Mutations in a nanobody designed against Rhipicephalus lipocalin 6

The target is lipocalin 6 from a Rhipicephalus tick, possibly a single domain of the protein, and the binder is a 112-residue nanobody. All structures and binding outcomes here are model predictions, with none measured in an assay.

Target sequence: MAPSNLVACLALATMAAGGFLPGRQEPVDFIRVVQVFPRAVTVYTSTNDTVMLCTTATRSYMDLEQKKAGYVWELKGHGGSAKKNITVNWQEGDAPDRPTYYIDDDLKHYHVGHGLYTDYDTCLVLKMFVLDYDQCMLWVKPEVVDEIPRHCRQNYKRYCHVRHATYNRELCEDNQ

Starting nanobody: EVQLVESGGGLVQAGGSLRLSCVASGISISNVAMAWYRQPPGNERDWVATIDDDKIGYADSVKGRFTVSRDNAKNTLYLQMNSLEPEDTATYYCWDQRRDIWGQGTLVTVSS

Co-folded model of the target and the binder:
Amino acid sequence: MAPSNLVACLALATMAAGGFLPGRQEPVDFIRVVQVFPRAVTVYTSTNDTVMLCTTATRSYMDLEQKKAGYVWELKGHGGSAKKNITVNWQEGDAPDRPTYYIDDDLKHYHVGHGLYTDYDTCLVLKMFVLDYDQCMLWVKPEVVDEIPRHCRQNYKRYCHVRHATYNRELCEDNQ
Amino acid sequence: EVQLVESGGGLVQAGGSLRLSCVASGISISNVAMAWYRQPPGNERDWVATIDDDKIGYADSVKGRFTVSRDNAKNTLYLQMNSLEPEDTATYYCWDQRRDIWGQGTLVTVSS
């Protein structure tokens, strides 16, 4: 008679199926993301274009009652691209990981972003249509640009597949 | 069940006015970006106007003639159309941006 091991295995299997599965992640809560990231730096993107080199995003407004936030992206003009700012205006979408946004004052074109991964502390993997491309990007807090956490890099690879570095201290520190 | 229902379309003489309504049910449209689009016969659906809180945008072709507004108490989006021209002839649709849902449309015909 060995019922204790079988009962324990069944109880653990039931509890594991109910919500204790290693590696399973809840959908990104983008409204929580905007609270945690007052500023971010792009460090990887999926496009082979210099437009994102050294790009920073700074939160310019946040309205948690309306679930809206705006970020000014500073495009630094590397590789012959234009130096300019754009404002990405985020708002609640139909799912917490699918916020919607428009650029600057272009109320004709609303888009849907996709928060793919975050630790709510150092990084965000974000997919969106911006600057004429579907971009899959890793954004990090400035404090970690020189040593990106391993979990951030691994999750970028998991979701974005193609990696082009957009941050280099020598290049990007001259443009801050 | 979630619906957007447009009304107020019809036949109108050039230079005339119409007010379109879009009544939402099953959802609130307060604090949601709402827009009007129109589809002229045989053509693609074109943007007309957006209202997103206190921000309002219009297509160049309707600026100064059309006014978008909403009444949160009635859960209704409006489009006031003045100085109508034959090229305004189209089926007009309202759009809830957050949920990506459309109404059935209401036909506006402007005759000379």

Both chains are numbered sequentially, without an antibody numbering scheme. The site comprises the target's strand residues Lys68, Gln91, Thr100 and Tyr102 and its loop residues Gln66, Glu92, Gly93, Asp94, Leu107, Lys108, Tyr110, His111 and Val112. Mutations are always in the nanobody. Each mutant is made from and compared with the reference, the best design so far, initially the starting sequence.

Following Asn31Asp and Thr50Asn, the target is predicted to be bound far worse than by the reference. In CDR1, Asn31 hydrogen-bonds to target Gln66. In CDR2, Thr50 hydrogen-bonds to the backbone of target Leu107 and rests against Leu107 and Tyr110. The mutant cannot be placed reliably, so its contacts are unknown. A more polar amide may suit those hydrophobic neighbours poorly, but either mutation could be responsible.

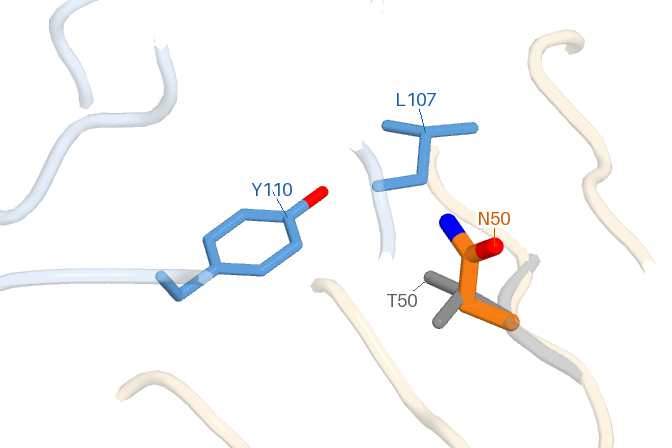
Thr50Asn overlaid on the reference pose, with the old side chain gray, the new one orange, and target Leu107 and Tyr110 blue. The close-ups each come from a single predicted structure, whose polar contacts are dashed; some don't hold up in repeat predictions, and the text doesn't count them.

Judged against the reference, the Asp52Leu/Gly57Phe mutant has a far looser predicted hold. Both positions are in CDR2, where Asp52 forms a salt bridge with target Lys68 and a hydrogen bond with Tyr110, and Gly57 grazes target Leu107. No dependable binding mode emerges. Leucine cannot make aspartate's polar bonds, and phenylalanine adds a ring where there may be little room.

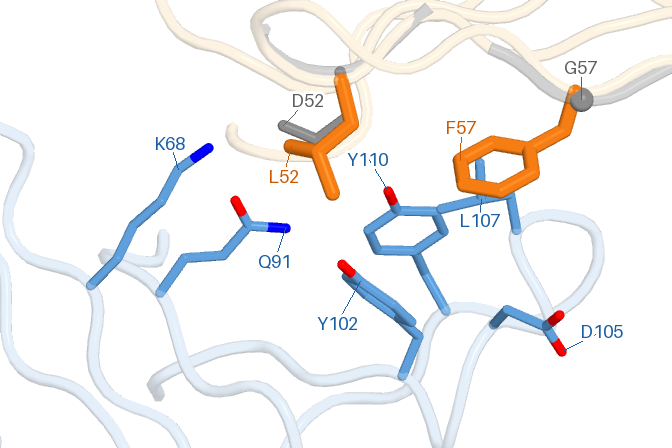
Asp52Leu and Gly57Phe overlaid on the reference pose near target Lys68, Tyr102, Leu107 and Tyr110.

Per the model, Arg98Asn probably impairs recognition severely. Arg98, in CDR3, lies along target Glu92 and Gly93 and forms a salt bridge with Glu92. Asparagine keeps a hydrogen bond to the Glu92 backbone and adds one to target Gln91, but loses the salt bridge and packing, while nanobody Gln97 disengages from target Thr100. This acidic loop appears to favor a long, positive side chain.

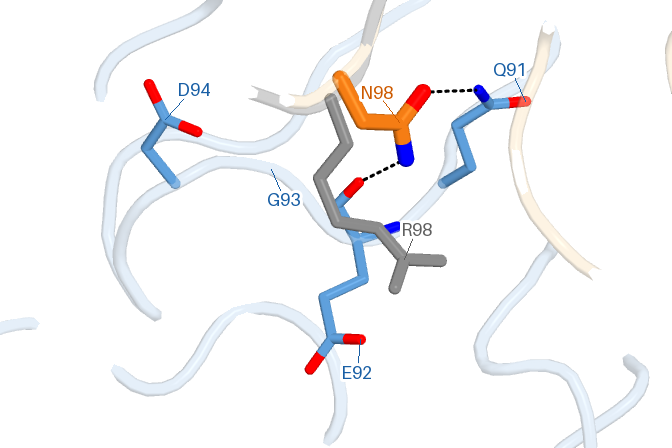
Arg98Asn beside target Gln91, Glu92, Gly93 and Asp94.

With Arg99Tyr, the target is predicted to be bound better, and this mutant becomes the reference. Despite their opposite charges, Arg99 in CDR3 only brushes target Asp94, whereas the tyrosine settles against it. Nanobody Gln97 gains contact with target Gln91 and a hydrogen bond to the Glu92 backbone, and Arg98 shifts its hydrogen bond from the backbone of Glu92 to that of Gly93. The ring may help seat CDR3 as a whole.

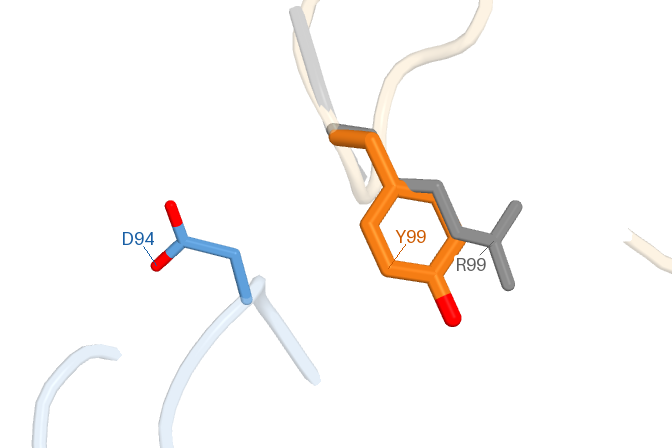
Arg99Tyr beside target Asp94, with the earlier nanobody overlaid on the new pose.

The modelled hold of Asp52Asn/Asp100Ile is looser than that of the reference. Asn52 hydrogen-bonds to target Lys68, Gln91 and Tyr110 but cannot form the salt bridge. In CDR3, Asp100 has no lasting target contact, and isoleucine only skims target Val112. Nanobody Asn31 and Arg98 also lose hydrogen bonds, and Thr50 loses contact with target Tyr110. The missing charge at 52 is a plausible cause, though it is not isolated.

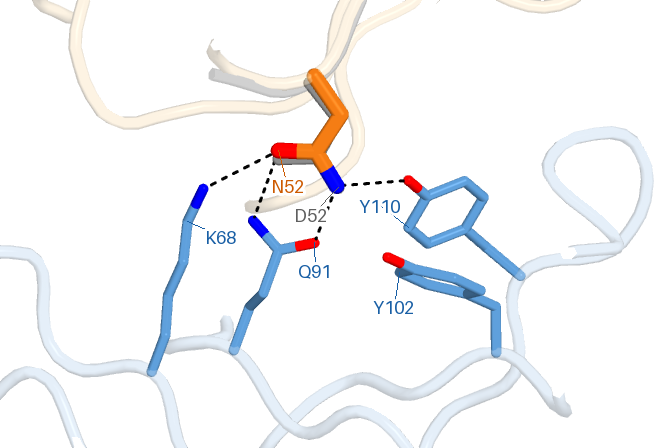
Asp52Asn among target Lys68, Gln91, Tyr102 and Tyr110.

Asn31Val with Ala33Trp probably impairs recognition greatly, according to the model. Valine cannot reproduce the hydrogen bond to target Gln66, and tryptophan replaces a CDR1 methyl group that sits directly against target Tyr110. The complex is too uncertain to interpret, but crowding at 33 is a reasonable suspicion.

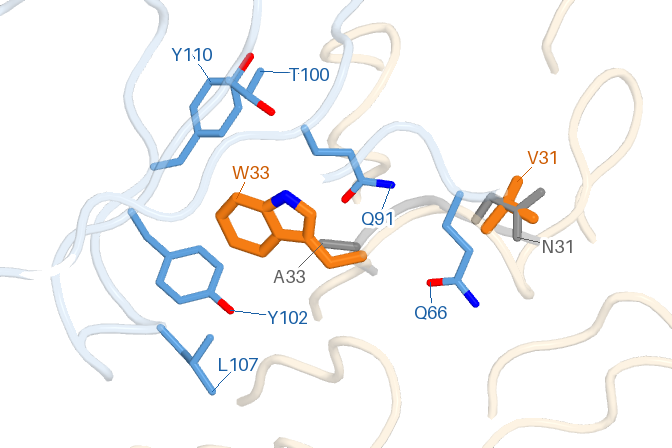
Ala33Trp and Asn31Val near target Gln66, Gln91 and Tyr110.

After Asn31Ser and Asp100Trp, predicted binding is better, and both mutations pass into the reference. Ser31 gives up the contact with target Gln66. Trp100, unlike the unengaged aspartate, lies against target Thr100, Tyr110, His111 and Val112. Covering this partly hydrophobic patch with a broad ring probably explains the gain, although the serine may contribute.

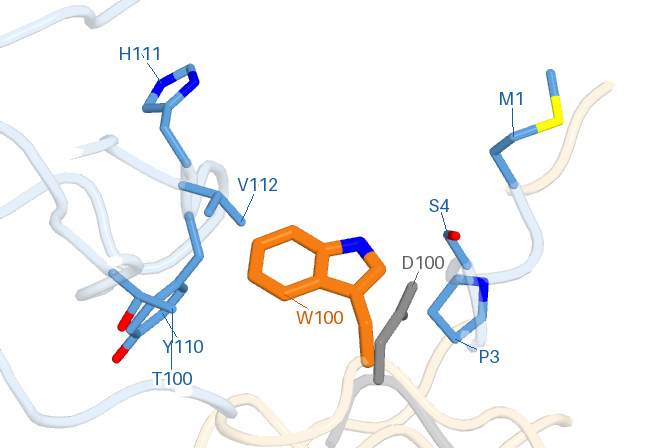
Asp100Trp with target residues including Thr100, Tyr110, His111 and Val112.

Against this reference, Ala33Ser/Tyr99Phe is computed to hold the target more loosely. Ser33 stays against target Tyr110 and adds hydrogen bonds to it and Gln91, while nanobody Asp52 switches its hydrogen bond from target Tyr110 to Tyr102. Phe99 meets target Asp94 as tyrosine does. The contacts offer no clear explanation, though the serine may compete with Asp52 for Tyr110.

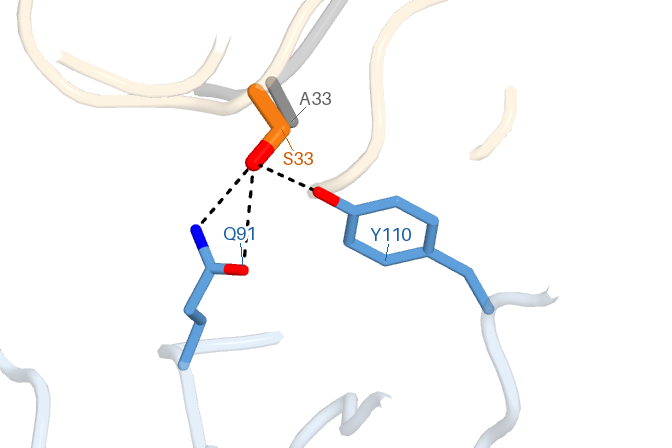
Ala33Ser beside target Gln91 and Tyr110.

Per the model, Thr50Met probably impairs recognition severely. No convincing complex results from this single mutation. Methionine lacks the hydroxyl that can bond to the backbone of target Leu107, and it may be too long for the space beside Tyr110.

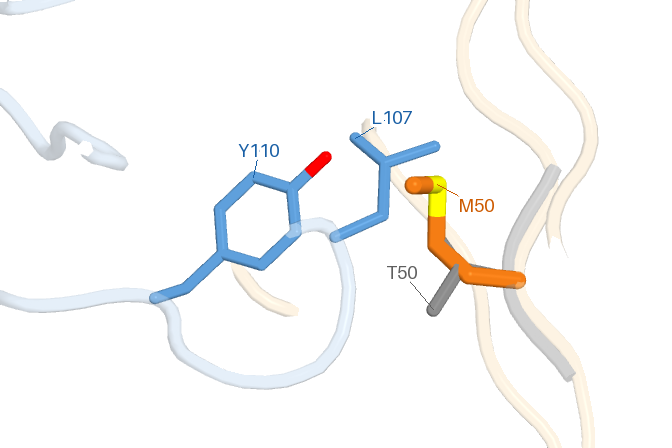
Thr50Met overlaid on the reference pose beside target Leu107 and Tyr110.

Following Tyr99Arg and Trp100Asp, the target is predicted to be bound far worse. These reversions leave Arg99 scarcely reaching target Asp94 and Asp100 clear of the patch that tryptophan covers. Nanobody Gln97 and Arg98 lose backbone hydrogen bonds to the target's acidic loop, and a salt bridge gained between nanobody Asp53 and target Lys68 does not compensate. Since Ser31 remains, the CDR3 aromatics together appear to supply the reference's advantage.

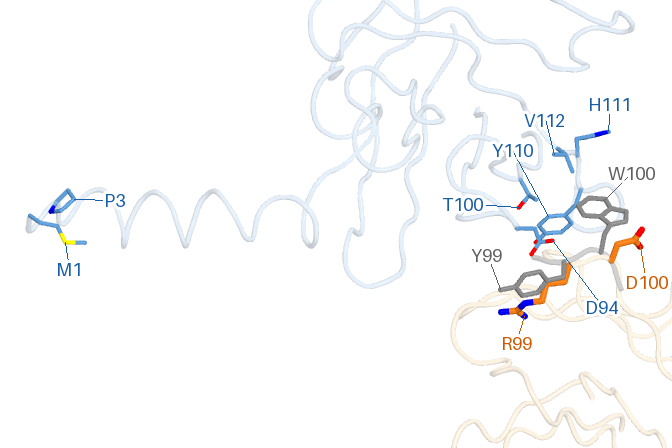
Trp100Asp and Tyr99Arg near target Asp94, Thr100, Tyr110, His111 and Val112.

Relative to the reference, Thr50Ile/Arg98Ser has a much looser predicted hold. Its placement is uncertain. Isoleucine keeps threonine's branching but lacks the hydroxyl, and serine has neither the charge nor the reach that arginine offers target Glu92. Other single mutations at both positions also fare badly, so either could suffice.

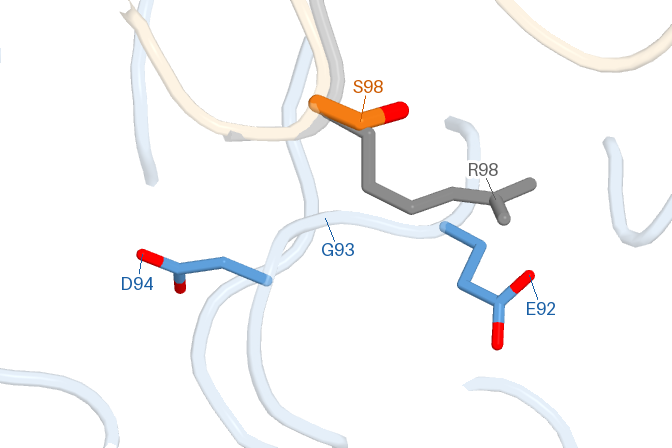
Arg98Ser overlaid on the reference pose beside target Glu92, Gly93 and Asp94.

The model indicates that Ala33Val probably impairs recognition greatly. Adding just two methyl groups beside target Tyr110 leaves no trustworthy binding mode, which suggests that alanine already fills the available space.

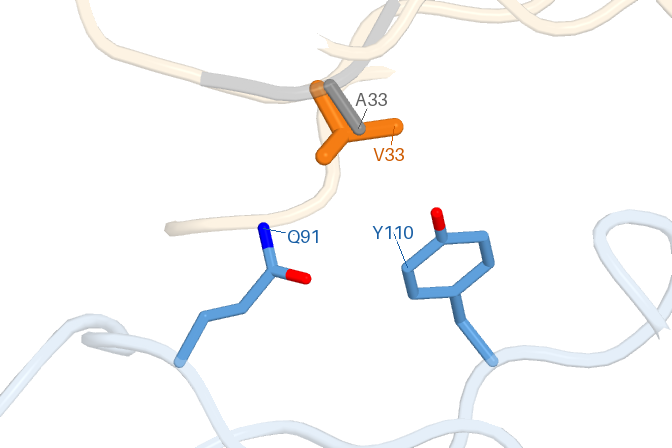
Ala33Val beside target Gln91 and Tyr110.

With Asp52Val and Trp100Asp, predicted binding is far worse. Val52 trades its bonds to target Lys68 and Tyr110 for packing against Tyr102 and Leu107, while Asp100 leaves the tryptophan's patch uncovered. Nanobody Gln97 loses its hydrogen bond to target Gln91. Nanobody Asp53 and Lys55 gain salt bridges to target Lys68 and Asp105, respectively, but these apparently cannot offset the combined losses.

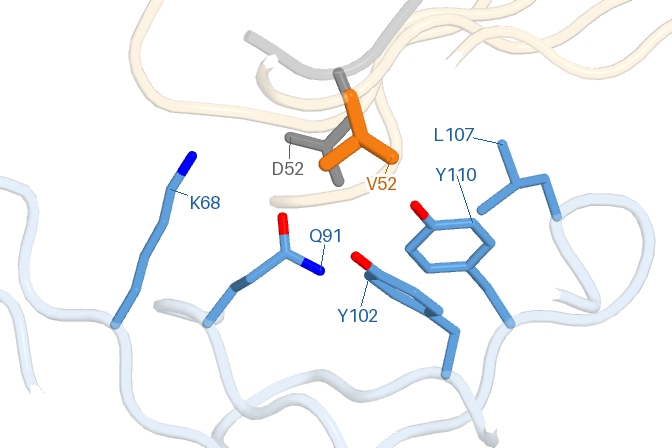
Asp52Val among target Lys68, Gln91, Tyr102, Leu107 and Tyr110.

Compared with the reference, Thr50Lys/Lys55Thr has a far looser modelled hold. In the reference, Lys55 in CDR2 hydrogen-bonds to target Tyr102, which threonine may be too short to reach. Lys50 would bring a long, charged chain between target Leu107 and Tyr110. The mutant has no reliable placement, and the sensitivity of position 50 prevents a verdict on 55.

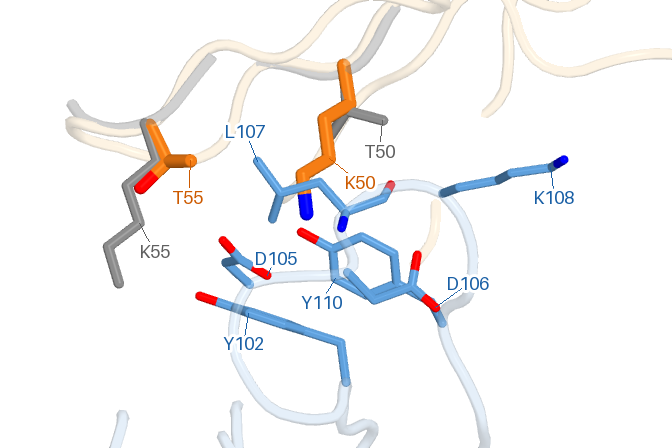
Thr50Lys and Lys55Thr overlaid on the reference pose near target Tyr102, Asp105, Leu107 and Tyr110.

Per the model, Asp53His with Arg98Lys probably leaves recognition intact, and the reference is retained. Asp53, in CDR2, makes only glancing contact with target Gln66 and Lys68, whereas histidine rests against both and hydrogen-bonds to Lys68. Lys98 preserves arginine's packing, its salt bridge with target Glu92 and its main-chain hydrogen bond with Asp94. Length and positive charge thus seem to matter more than arginine itself.

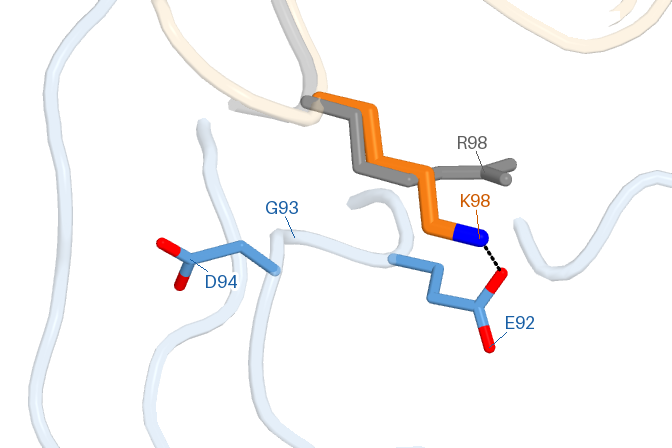
Arg98Lys beside target Glu92, Gly93 and Asp94.

After Ala33Met and Lys55Ala, the target is predicted to be bound far worse. The model does not settle on a complex. Alanine cannot hydrogen-bond through its side chain to target Tyr102, and methionine adds bulk beside Tyr110. Given the result for valine at 33, crowding could be enough.

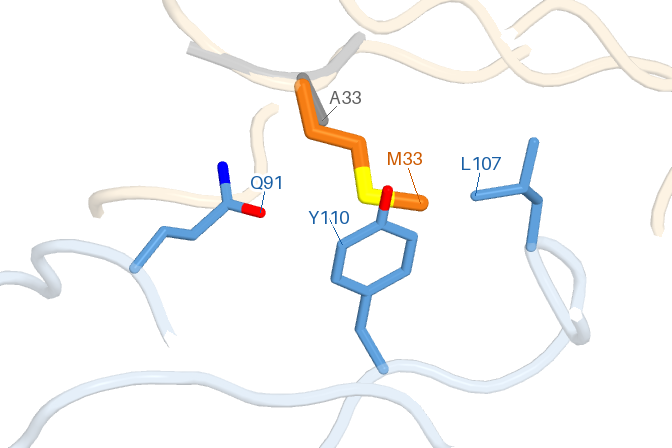
Ala33Met overlaid on the reference pose near target Gln91, Leu107 and Tyr110.

The best design overall carries Asn31Ser, Arg99Tyr and Asp100Trp. It is predicted to bind better than the starting nanobody, and its interface is modelled with confidence.

Final nanobody: EVQLVESGGGLVQAGGSLRLSCVASGISISSVAMAWYRQPPGNERDWVATIDDDKIGYADSVKGRFTVSRDNAKNTLYLQMNSLEPEDTATYYCWDQRYWIWGQGTLVTVSS

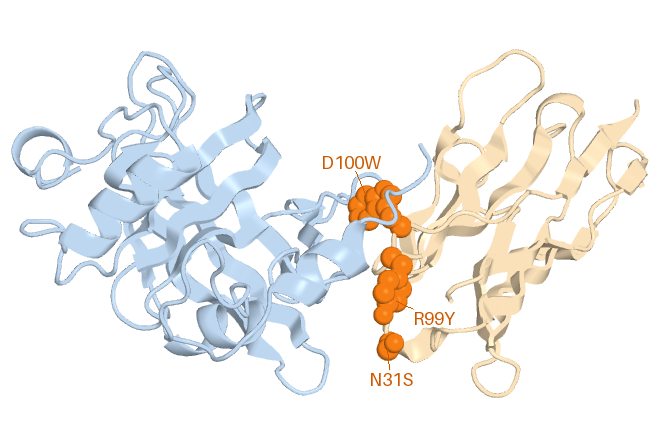
The final complex, with the target pale blue, the nanobody pale orange and the side chains that differ from the start as orange spheres.

The predictions favor a binder that closely surrounds target Tyr110, here with Ala33, Thr50, Asp52, Trp95, Gln97 and Trp100, while framework Trp47 covers target Leu107 and Lys108. Trp47, Trp95 and Gln97 are never mutated, so their importance rests on contacts alone. Position 33 favors alanine, and 50 favors threonine, which combines small size with a bond to the target backbone. Aspartate facing target Lys68 appears preferable at 52, although it is only replaced in double mutants. In CDR3, the favored arrangement is a long, positive side chain at 98 for target Glu92, tyrosine at 99 against Asp94, and tryptophan at 100 over the patch by His111 and Val112. Positions 31 and 53 appear more permissive, and the need for Lys55 is unresolved. The predictions discourage added bulk at 33, replacement of Thr50, loss of charge at 52 or 98, and exchanging the CDR3 aromatics for charged residues that hardly engage the target.